Side-chain replacements in an antibody Fv modelled against the copper chaperone PCu(A)C

The target was the copper chaperone PCu(A)C from Roseisolibacter: MYVAFALLADAANVAVDGKLNILGVFDALHAASFPAVHPRVNLVARFKGQASDVGTHRLGLQVTGPGGATLLGHEAQLNIQALPAGVTDVDIPLVQTFDLPLERPGPHTVLLLLDGRVVAQLPLAVQGTGAAPVPAFQPPPGTLLS

The starting Fv, numbered sequentially along each chain, was: VH: EVQLQQSGPELVKPGASVKMSCKASGYSFVFIEMHWVKQKPGQGLEWIGYIYPRNDETKYNEKFKGKATLTSDKSSSTAYMELSSLTSEDSAVYYCARGFPFDYWGQGTLVTVSA VL: DIVMTQSPATLSVTPGDRVSLSCRASQSVGELLHWYRQKSHESPRLLIKYGNFLESGIPSRFSGSGSGSDFTLSINSVEPEDVGVYYCQNNAERTITFGSGTKLEIK

The predicted pose of the binder on its target:
């Protein structure tokens, strides 16, 4: 079983038809001061596999900060339900919401582990700006919204 | 700086219980599992279990179920381990270590079970 | 439980020697294998995480290799301060297990 993609987002859900709705994909965060807790970070992933992957799996989440310092580390279960008749492929959308402690600015890494194996490694830049700037929307040249 | 400060050595009688502490500082205590490891004199390391302080979820090595009880106090950033029904086989140094991998370890608590 | 077999049990070396310590798992642990050194009367210290990533503050003479069930810790040029017991540790199952250790001594 492998990860087709993984990313961080402000919000996500899985629709009843299995489509992922993902809002506000990011690879950087800002905090006014440290230490801080950034609430409701969403790790979004899509797993692909085979019928032999049905069952219980170990899902690990780890976040490291500058210098390799561990900030968050926990393991949970991922249960893959029995497949419908005639379906031979596993295709599992995952949304994992967590609060992220931040101790100082700099490069961070979010690690996703499945059954003892690192399956995604997401860089996350954390900046200390004294404010949380959001880039103003700027339409591309020739945009219909001008 | 991350520090794990464990409680002092214990001399206890067979059949008694002991509760030891591991006070964490320098990081956000509730977000990282706290593990406990046993080491008998001159021997290797044996994993006991962990607690995840955010929700108090625990997991135990099957060998230590019924022997060890793990708890935490979020307000003091302290993890606890209680060992019950002590025998001479429980004489060891007990470490707390934040996981995984175990990047910081306490200094260890020596437990001596003596009649 | 995954049994971690370390060899040799004791390794006596001269400073400057290149050494390799072996850790074998009874079944695949993927990349979830970590290495620790415990000096006499001290707590263990993390050296290598996830098979081959050097922990911050650990000298570059240490390196790790391997995956699955066979792992090696290497010290390119042993120094006297490297004396201690080296443990491998898996985190691939719900029960964490350690190897029996390799004692590194200076002749």
């Amino acid at each position: 079983m492998y990860v087709a993609f993984a990313l961080l987002a402000d919000a996500a859900n899985v629709a009843v038809d299995g489509k992922l709705n993902i809002l506000g994909v990011f690879d950087a965060l800002h905090a006014a001061s440290f230490p801080a807790v950034h609430p409701r970070v969403n790790l979004v992933a899509r797993f692909k596999g085979q019928a032999s992957d049905v069952g219980t799996h170990r899902l690990g989440l780890q976040v490291t900060g500058p210098g390799g310092a561990t900030l968050l580390g926990h393991e949970a279960q991922l249960n893959i339900q029995a497949l419908p008749a005639g379906v031979t492929d596993v295709d599992i959308p995952l949304v994992q919401t967590f609060d992220l402690p931040l101790e100082r600015p700099g490069p961070h890494t979010v690690l996703l582990l499945l059954d003892g194996r690192v399956v995604a490694q997401l860089p996350l830049a954390v900046q200390g700006t004294g404010a949380a700037p959001v880039p103003a929307f700027q339409p591309p040249p020739g945009t219909l919204l001008s | 700086e991350v520090q794990l400060q464990q409680s002092g050595p214990e001399l206890v009688k067979p059949g008694a219980s002991v509760k030891m502490s591991c006070k964490a500082s320098g990081y956000s205590f509730v977000f990282i599992e706290m593990h406990w490891v046993k080491q008998k004199p001159g021997q290797g390391l044996e994993w006991i279990g962990y607690i995840y302080p955010r929700n108090d979820e625990t997991k135990y090595n099957e060998k230590f179920k019924g022997k060890a009880t793990l708890t935490s106090d979020k307000s003091s950033s302290t993890a606890y381990m209680e060992l019950s029904s002590l025998t001479s086989e429980d004489s060891a140094v007990y470490y707390c270590a934040r996981g995984f991998p175990f990047d910081y370890w306490g200094q260890g608590t020596l437990v001596t079970v003596s009649a | 439980d995954i049994v971690m077999t370390q060899s040799p049990a004791t390794l006596s070396v001269t400073p400057g020697d290149r050494v390799s310590l072996s850790c074998r798992a009874s079944q695949s642990v993927g990349e979830l294998l970590h290495w620790y050194r415990q000096k006499s009367h001290e707590s263990p210290r993390l050296l290598i995480k996830y098979g081959n990533f050097l922990e911050s503050g650990i000298p570059s003479r240490f390196s790790g290799s391997g995956s699955g069930s066979d792992f090696t810790l290497s010290i390119n040029s042993v120094e006297p301060e490297d004396v201690g017991v080296y443990y491998c540790q898996n985190n691939a199952e719900r029960t964490i297990t350690f190897g029996s250790g390799t004692k590194l001594e200076i002749k």

All structures and outcomes came from computational prediction, and none was confirmed by experiment.

The first mutant was VH F31->Y + VH F100->L + VL E93->A. F31 in CDR-H1 had packed against target V37, L72, D99 and P101 and shared a backbone hydrogen bond with G73. F100 in CDR-H3 had rested on target G73 and H74, its backbone bonded to Q62, while E93 in CDR-L3 only grazed target R58. The mutant scored below the starting sequence, which remained the parent. It had no reliable pose, so no single replacement could be blamed.

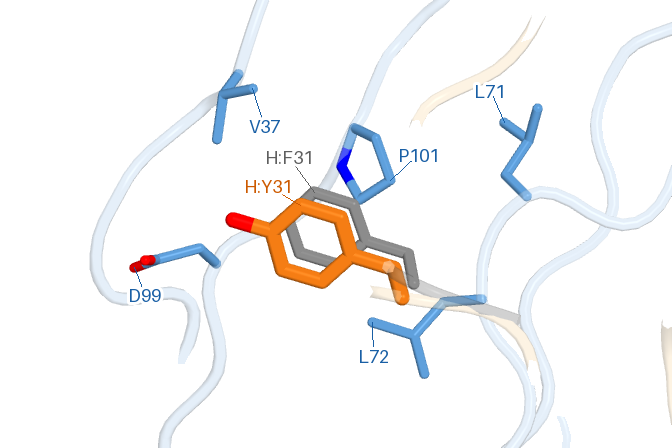
VH F31->Y beside target V37, L71, L72, D99 and P101, with the old side chain gray, the new one orange and the target blue. Throughout, dashed lines are the polar contacts of just the one model drawn; only those that persist from model to model count as bonds in the text.

VH F31->L + VL V29->I exchanged the same CDR-H1 ring for a branched side chain and enlarged a CDR-L1 residue that had no steady contact. The pair was computed to be unfavorable, and the pose was uncertain. Leucine may have covered the patch around target L72 and P101 less well than a ring, although V29->I could have contributed.

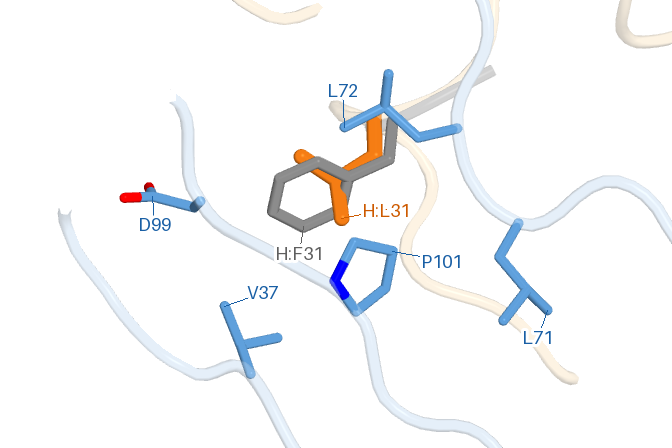
VH F31->L beside target V37, L71, L72, D99 and P101.

In VH F100->L + VL F53->M, the ring over target G73 and H74 was replaced along with a CDR-L2 residue that made no lasting contact. This mutant scored above the start and became the parent sequence. L100 kept the backbone bond to target Q62 but lost the packing, M53 found no steady partner, and VL L32 lost contact with target L113. The contacts did not explain the gain.

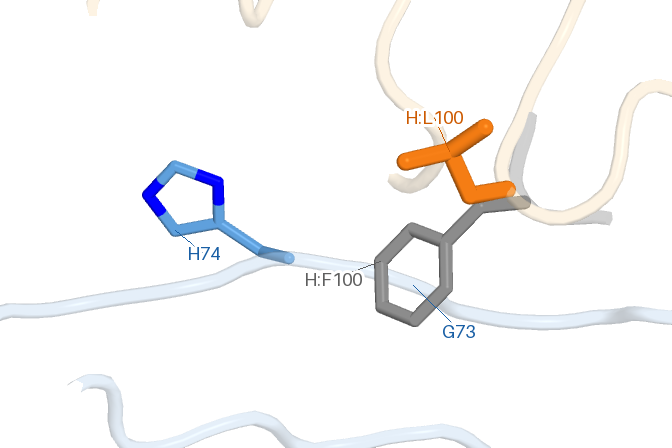
VH F100->L beside target G73 and H74.

Next came VH I32->V + VL N91->T. I32 had lain along target strand residues T70, L71 and L72, and the backbone of N91 in CDR-L3 had bonded to target R58. The result fell far below the parent sequence, without a dependable pose. Valine may have left a gap against the strand, or the branched threonine may have disturbed CDR-L3.

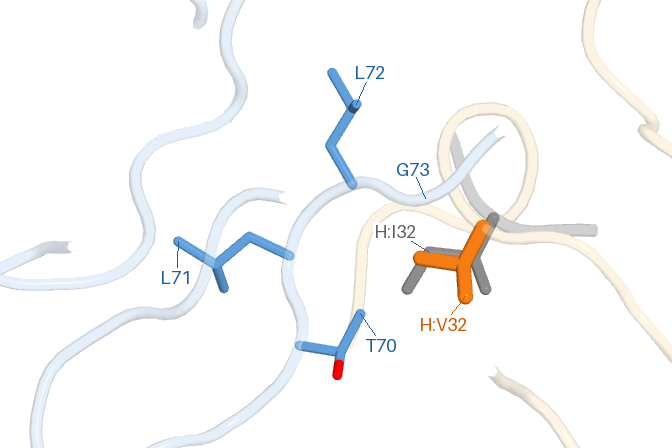
VH I32->V beside target T70, L71, L72 and G73.

VH E33->H + VL K49->H + VL A92->V altered three regions. E33 in CDR-H1 had packed on target H74 and hydrogen-bonded to it and to the E75 backbone. Framework residue K49 had brushed target G68, and the A92 backbone had bonded to target R58. The combination was computed to be strongly unfavorable and could not be placed with confidence. A rigid ring at VH 33 or extra bulk at VL 92 might have crowded the interface.

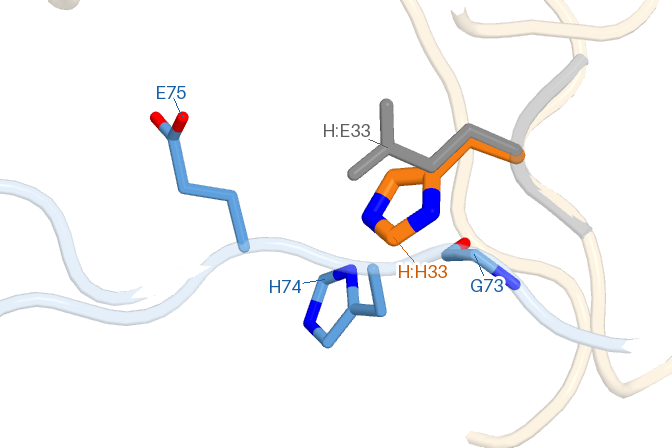
VH E33->H, overlaid on the parent's pose, beside target G73, H74 and E75.

The mutant VH F31->L + VH R54->L + VL S56->P revisited the ring on target L72 and P101. R54 in CDR-H2 had packed against target D99 and formed a salt bridge with it, while S56 in CDR-L2 lightly touched target G67. It scored far below the parent sequence, with no trustworthy pose. Leucine cannot pair with a carboxylate, so losing the bridge plausibly added to any cost at VH 31.

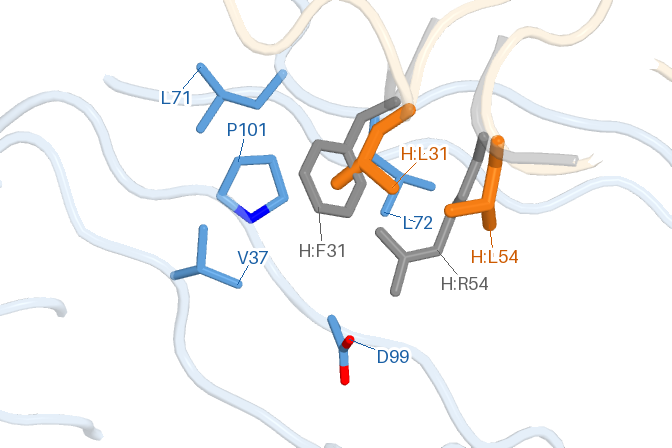
VH F31->L and VH R54->L, overlaid on the parent's pose, beside target V37, L71, L72, D99 and P101.

VH Y27->A + VH E57->L removed a CDR-H1 ring that skimmed target E103 and a CDR-H2 carboxylate that hydrogen-bonded to target H74. The change was computed to be unfavorable. A27 packed on target P35, the backbones of A27 and VH S28 bonded to target E103, and S28 reached target L71. However, L57 made no steady contact, VH E33 lost its packing and hydrogen bond with target H74, and VH F31 lost its backbone bond to target G73. The new peripheral contacts apparently did not make up for these losses along the strand.

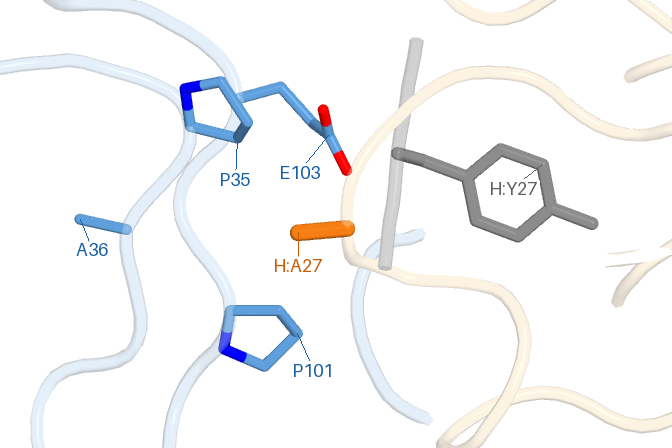
VH Y27->A, with the parent overlaid on the mutant's pose, beside target P35, A36, P101 and E103.

VH F31->R + VH G99->Y + VL E93->Q replaced the ring on target V37, L72, D99 and P101, a CDR-H3 glycine just touching target G73, and the glutamate near target R58. The mutant landed far below the parent sequence, and its pose was unresolved. Arginine may have suited the largely nonpolar patch poorly, and tyrosine may not have fitted where glycine had been.

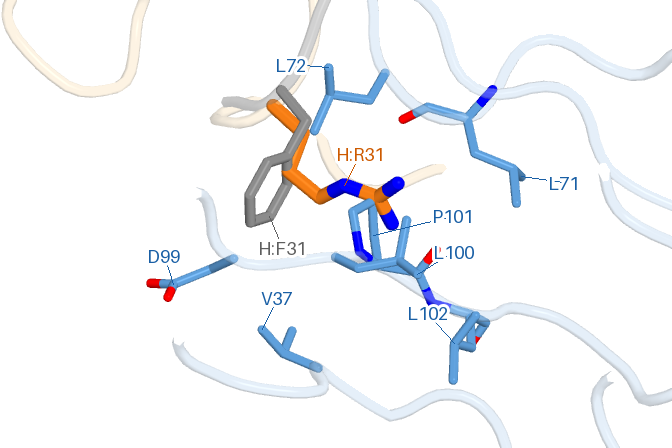
VH F31->R, overlaid on the parent's pose, beside target V37, L71, L72, D99, L100, P101 and L102.

VL N91->V + VL E93->W was confined to CDR-L3, where N91 had bonded to target R58 through its backbone and E93 had made only glancing contact with it. This was computed to be strongly unfavorable, with no reliable pose. Backbone bonds depend on loop shape, which either hydrophobic replacement might have altered.

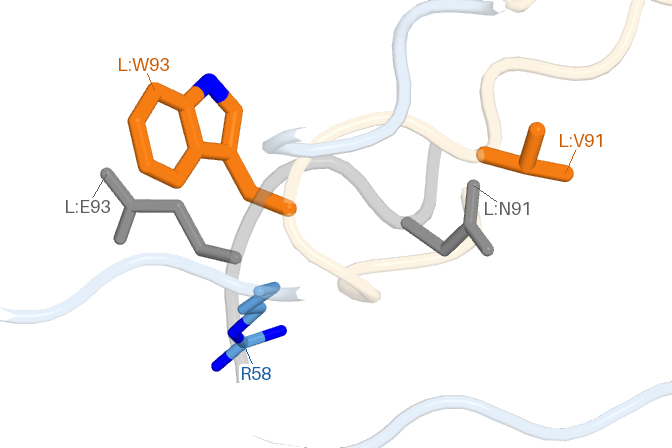
VL E93->W and VL N91->V beside target R58.

In VH Y27->T + VH Y52->H, one tyrosine had been at the fringe near target E103, and the other, in CDR-H2, had packed on target H74. The mutant scored far below the parent sequence and lacked a credible pose. The smaller, more polar histidine may have covered H74 less well, though both Y27 replacements had now appeared in unfavorable mutants.

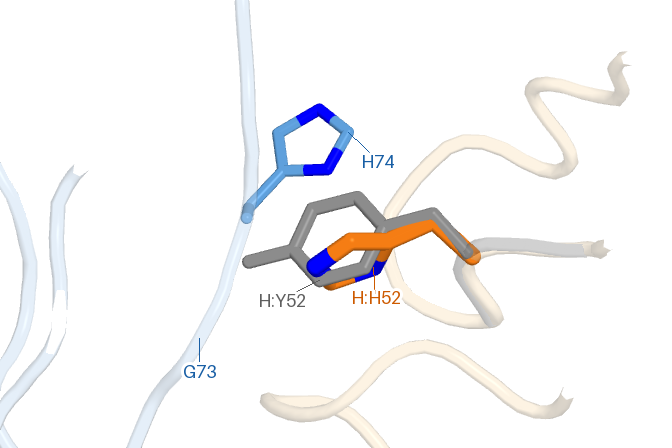
VH Y52->H, overlaid on the parent's pose, beside target G73 and H74.

VH E57->D + VL L32->F shortened the side chain bonded to target H74 and enlarged the CDR-L1 residue resting on target G116. The computed effect was strongly unfavorable, and the placement was uncertain. Aspartate may have fallen short of H74, or phenylalanine may have crowded the G116 loop.

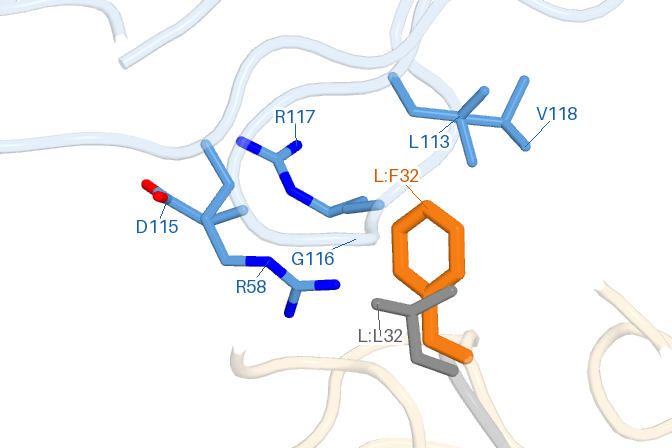
VL L32->F, overlaid on the parent's pose, beside target R58, L113, D115, G116, R117 and V118.

VL L32->A + VL I96->K shrank that same residue on target G116 and put a charge at a CDR-L3 position with no steady contact. It scored far above the parent sequence and replaced it. A32 still packed on G116, and K96 formed a salt bridge with target E75, despite lying near the like-charged R58. VL Y50 gained packing on target V118, and VL N91 gained a hydrogen bond to R58. Alanine may have let VL settle closer while lysine supplied a charge partner, but their shares could not be separated.

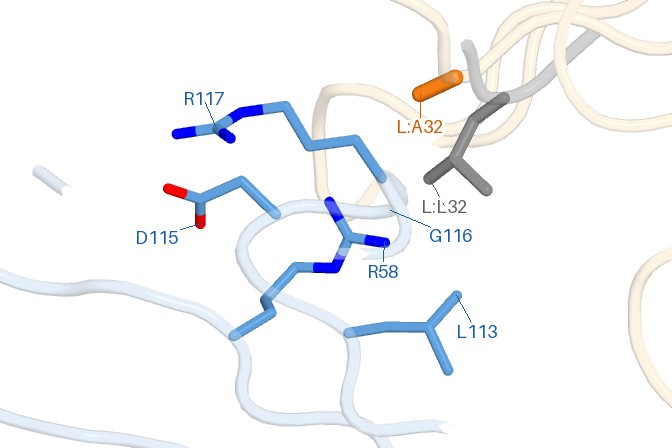
VL L32->A beside target R58, L113, D115, G116 and R117.

The next mutant was VH S28->R + VH F31->Y + VH P101->A. S28 had only grazed target P101 and E103, F31 had covered target V37, L72, D99 and P101, and the CDR-H3 proline had brushed target Q62. It was computed to be favorable and became the parent sequence. R28 formed a salt bridge with target E103, bonded to the A36 backbone and packed on P101. Y31 kept target L72, P101 and the G73 backbone bond, but not V37 or D99. A101 had no steady contact, while VH L100 traded its bond to target Q62 for packing on G73, H74 and E75. Arginine's reach and charge offered a likely, though unisolated, explanation. Tyrosine at VH 31 was evidently acceptable in this setting, despite the first mutant's result.

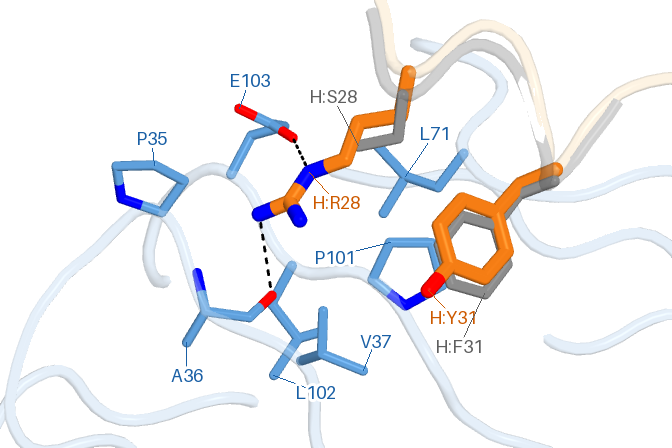
VH F31->Y and VH S28->R beside target P35, A36, V37, L71, P101, L102 and E103.

VH E33->F + VL A92->E followed. E33 had packed on target H74 and bonded to the G73 and E75 backbones, and the A92 backbone had bonded to target R58. The mutant scored far below the parent sequence, with no dependable pose. As before, a ring at VH 33 came together with a larger residue at VL 92, so either could have been the obstacle.

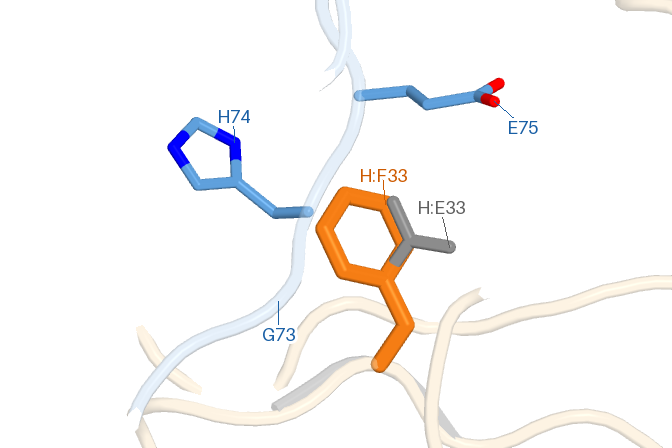
VH E33->F, overlaid on the parent's pose, beside target G73, H74 and E75.

VH E33->L + VL Y50->S changed that glutamate along with a CDR-L2 tyrosine that had bonded to target Q62 and packed on L113, G116 and V118. The score was about level with the parent sequence, which was kept. L33 preserved the G73 backbone bond and H74 packing but lost the bond to E75. S50 hardly reached target V118, and VL A32, M53 and S56 lost contacts with target R117, V118 and G67, respectively. A charge at VH 33 thus seemed dispensable. The contacts did not explain why so many losses cost so little.

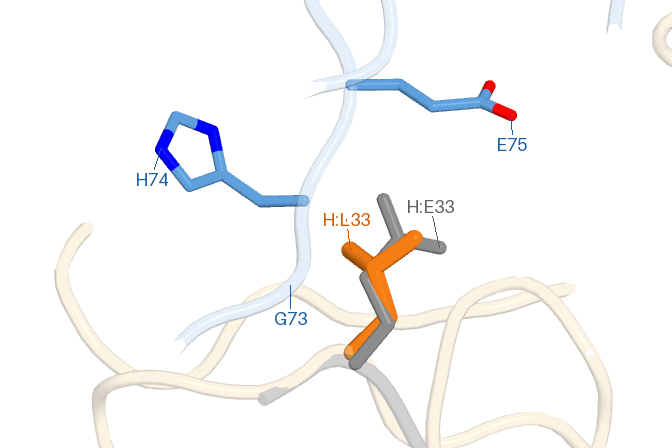
VH E33->L beside target G73, H74 and E75.

The best design carried VH S28->R + F31->Y + F100->L + P101->A and VL L32->A + F53->M + I96->K. It scored far above the start and had a confidently predicted interface: VH: EVQLQQSGPELVKPGASVKMSCKASGYRFVYIEMHWVKQKPGQGLEWIGYIYPRNDETKYNEKFKGKATLTSDKSSSTAYMELSSLTSEDSAVYYCARGLAFDYWGQGTLVTVSA VL: DIVMTQSPATLSVTPGDRVSLSCRASQSVGEALHWYRQKSHESPRLLIKYGNMLESGIPSRFSGSGSGSDFTLSINSVEPEDVGVYYCQNNAERTKTFGSGTKLEIK

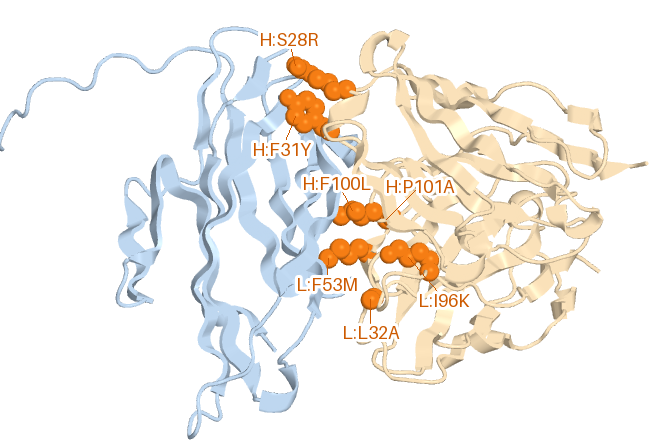
The final complex, with the target pale blue, the binder pale orange and side chains that differ from the start as orange spheres.

The predictions favored a binder whose CDR-H1 backbone paired with target G73 and whose side chains covered the strand from T70 to E75. That meant an aromatic ring at VH 31, isoleucine at VH 32, glutamate or possibly leucine at VH 33, tyrosine at VH 52 and leucine at VH 100. Arginines at VH 28 and 54 matched target E103 and D99. On VL, the favored pattern was a small residue at 32 against target G116, a CDR-L3 backbone able to bond to R58, and lysine at 96, although its bridge to E75 was not seen in the final model.

The predictions disfavored mutants with leucine or arginine at VH 31, rings at VH 33 or 99, replacements of VH Y27, R54 or E57, more bulk at VL 32 or 92, or branching at VL 91. Every replacement was tested alongside others, so these preferences remained inferences from combinations.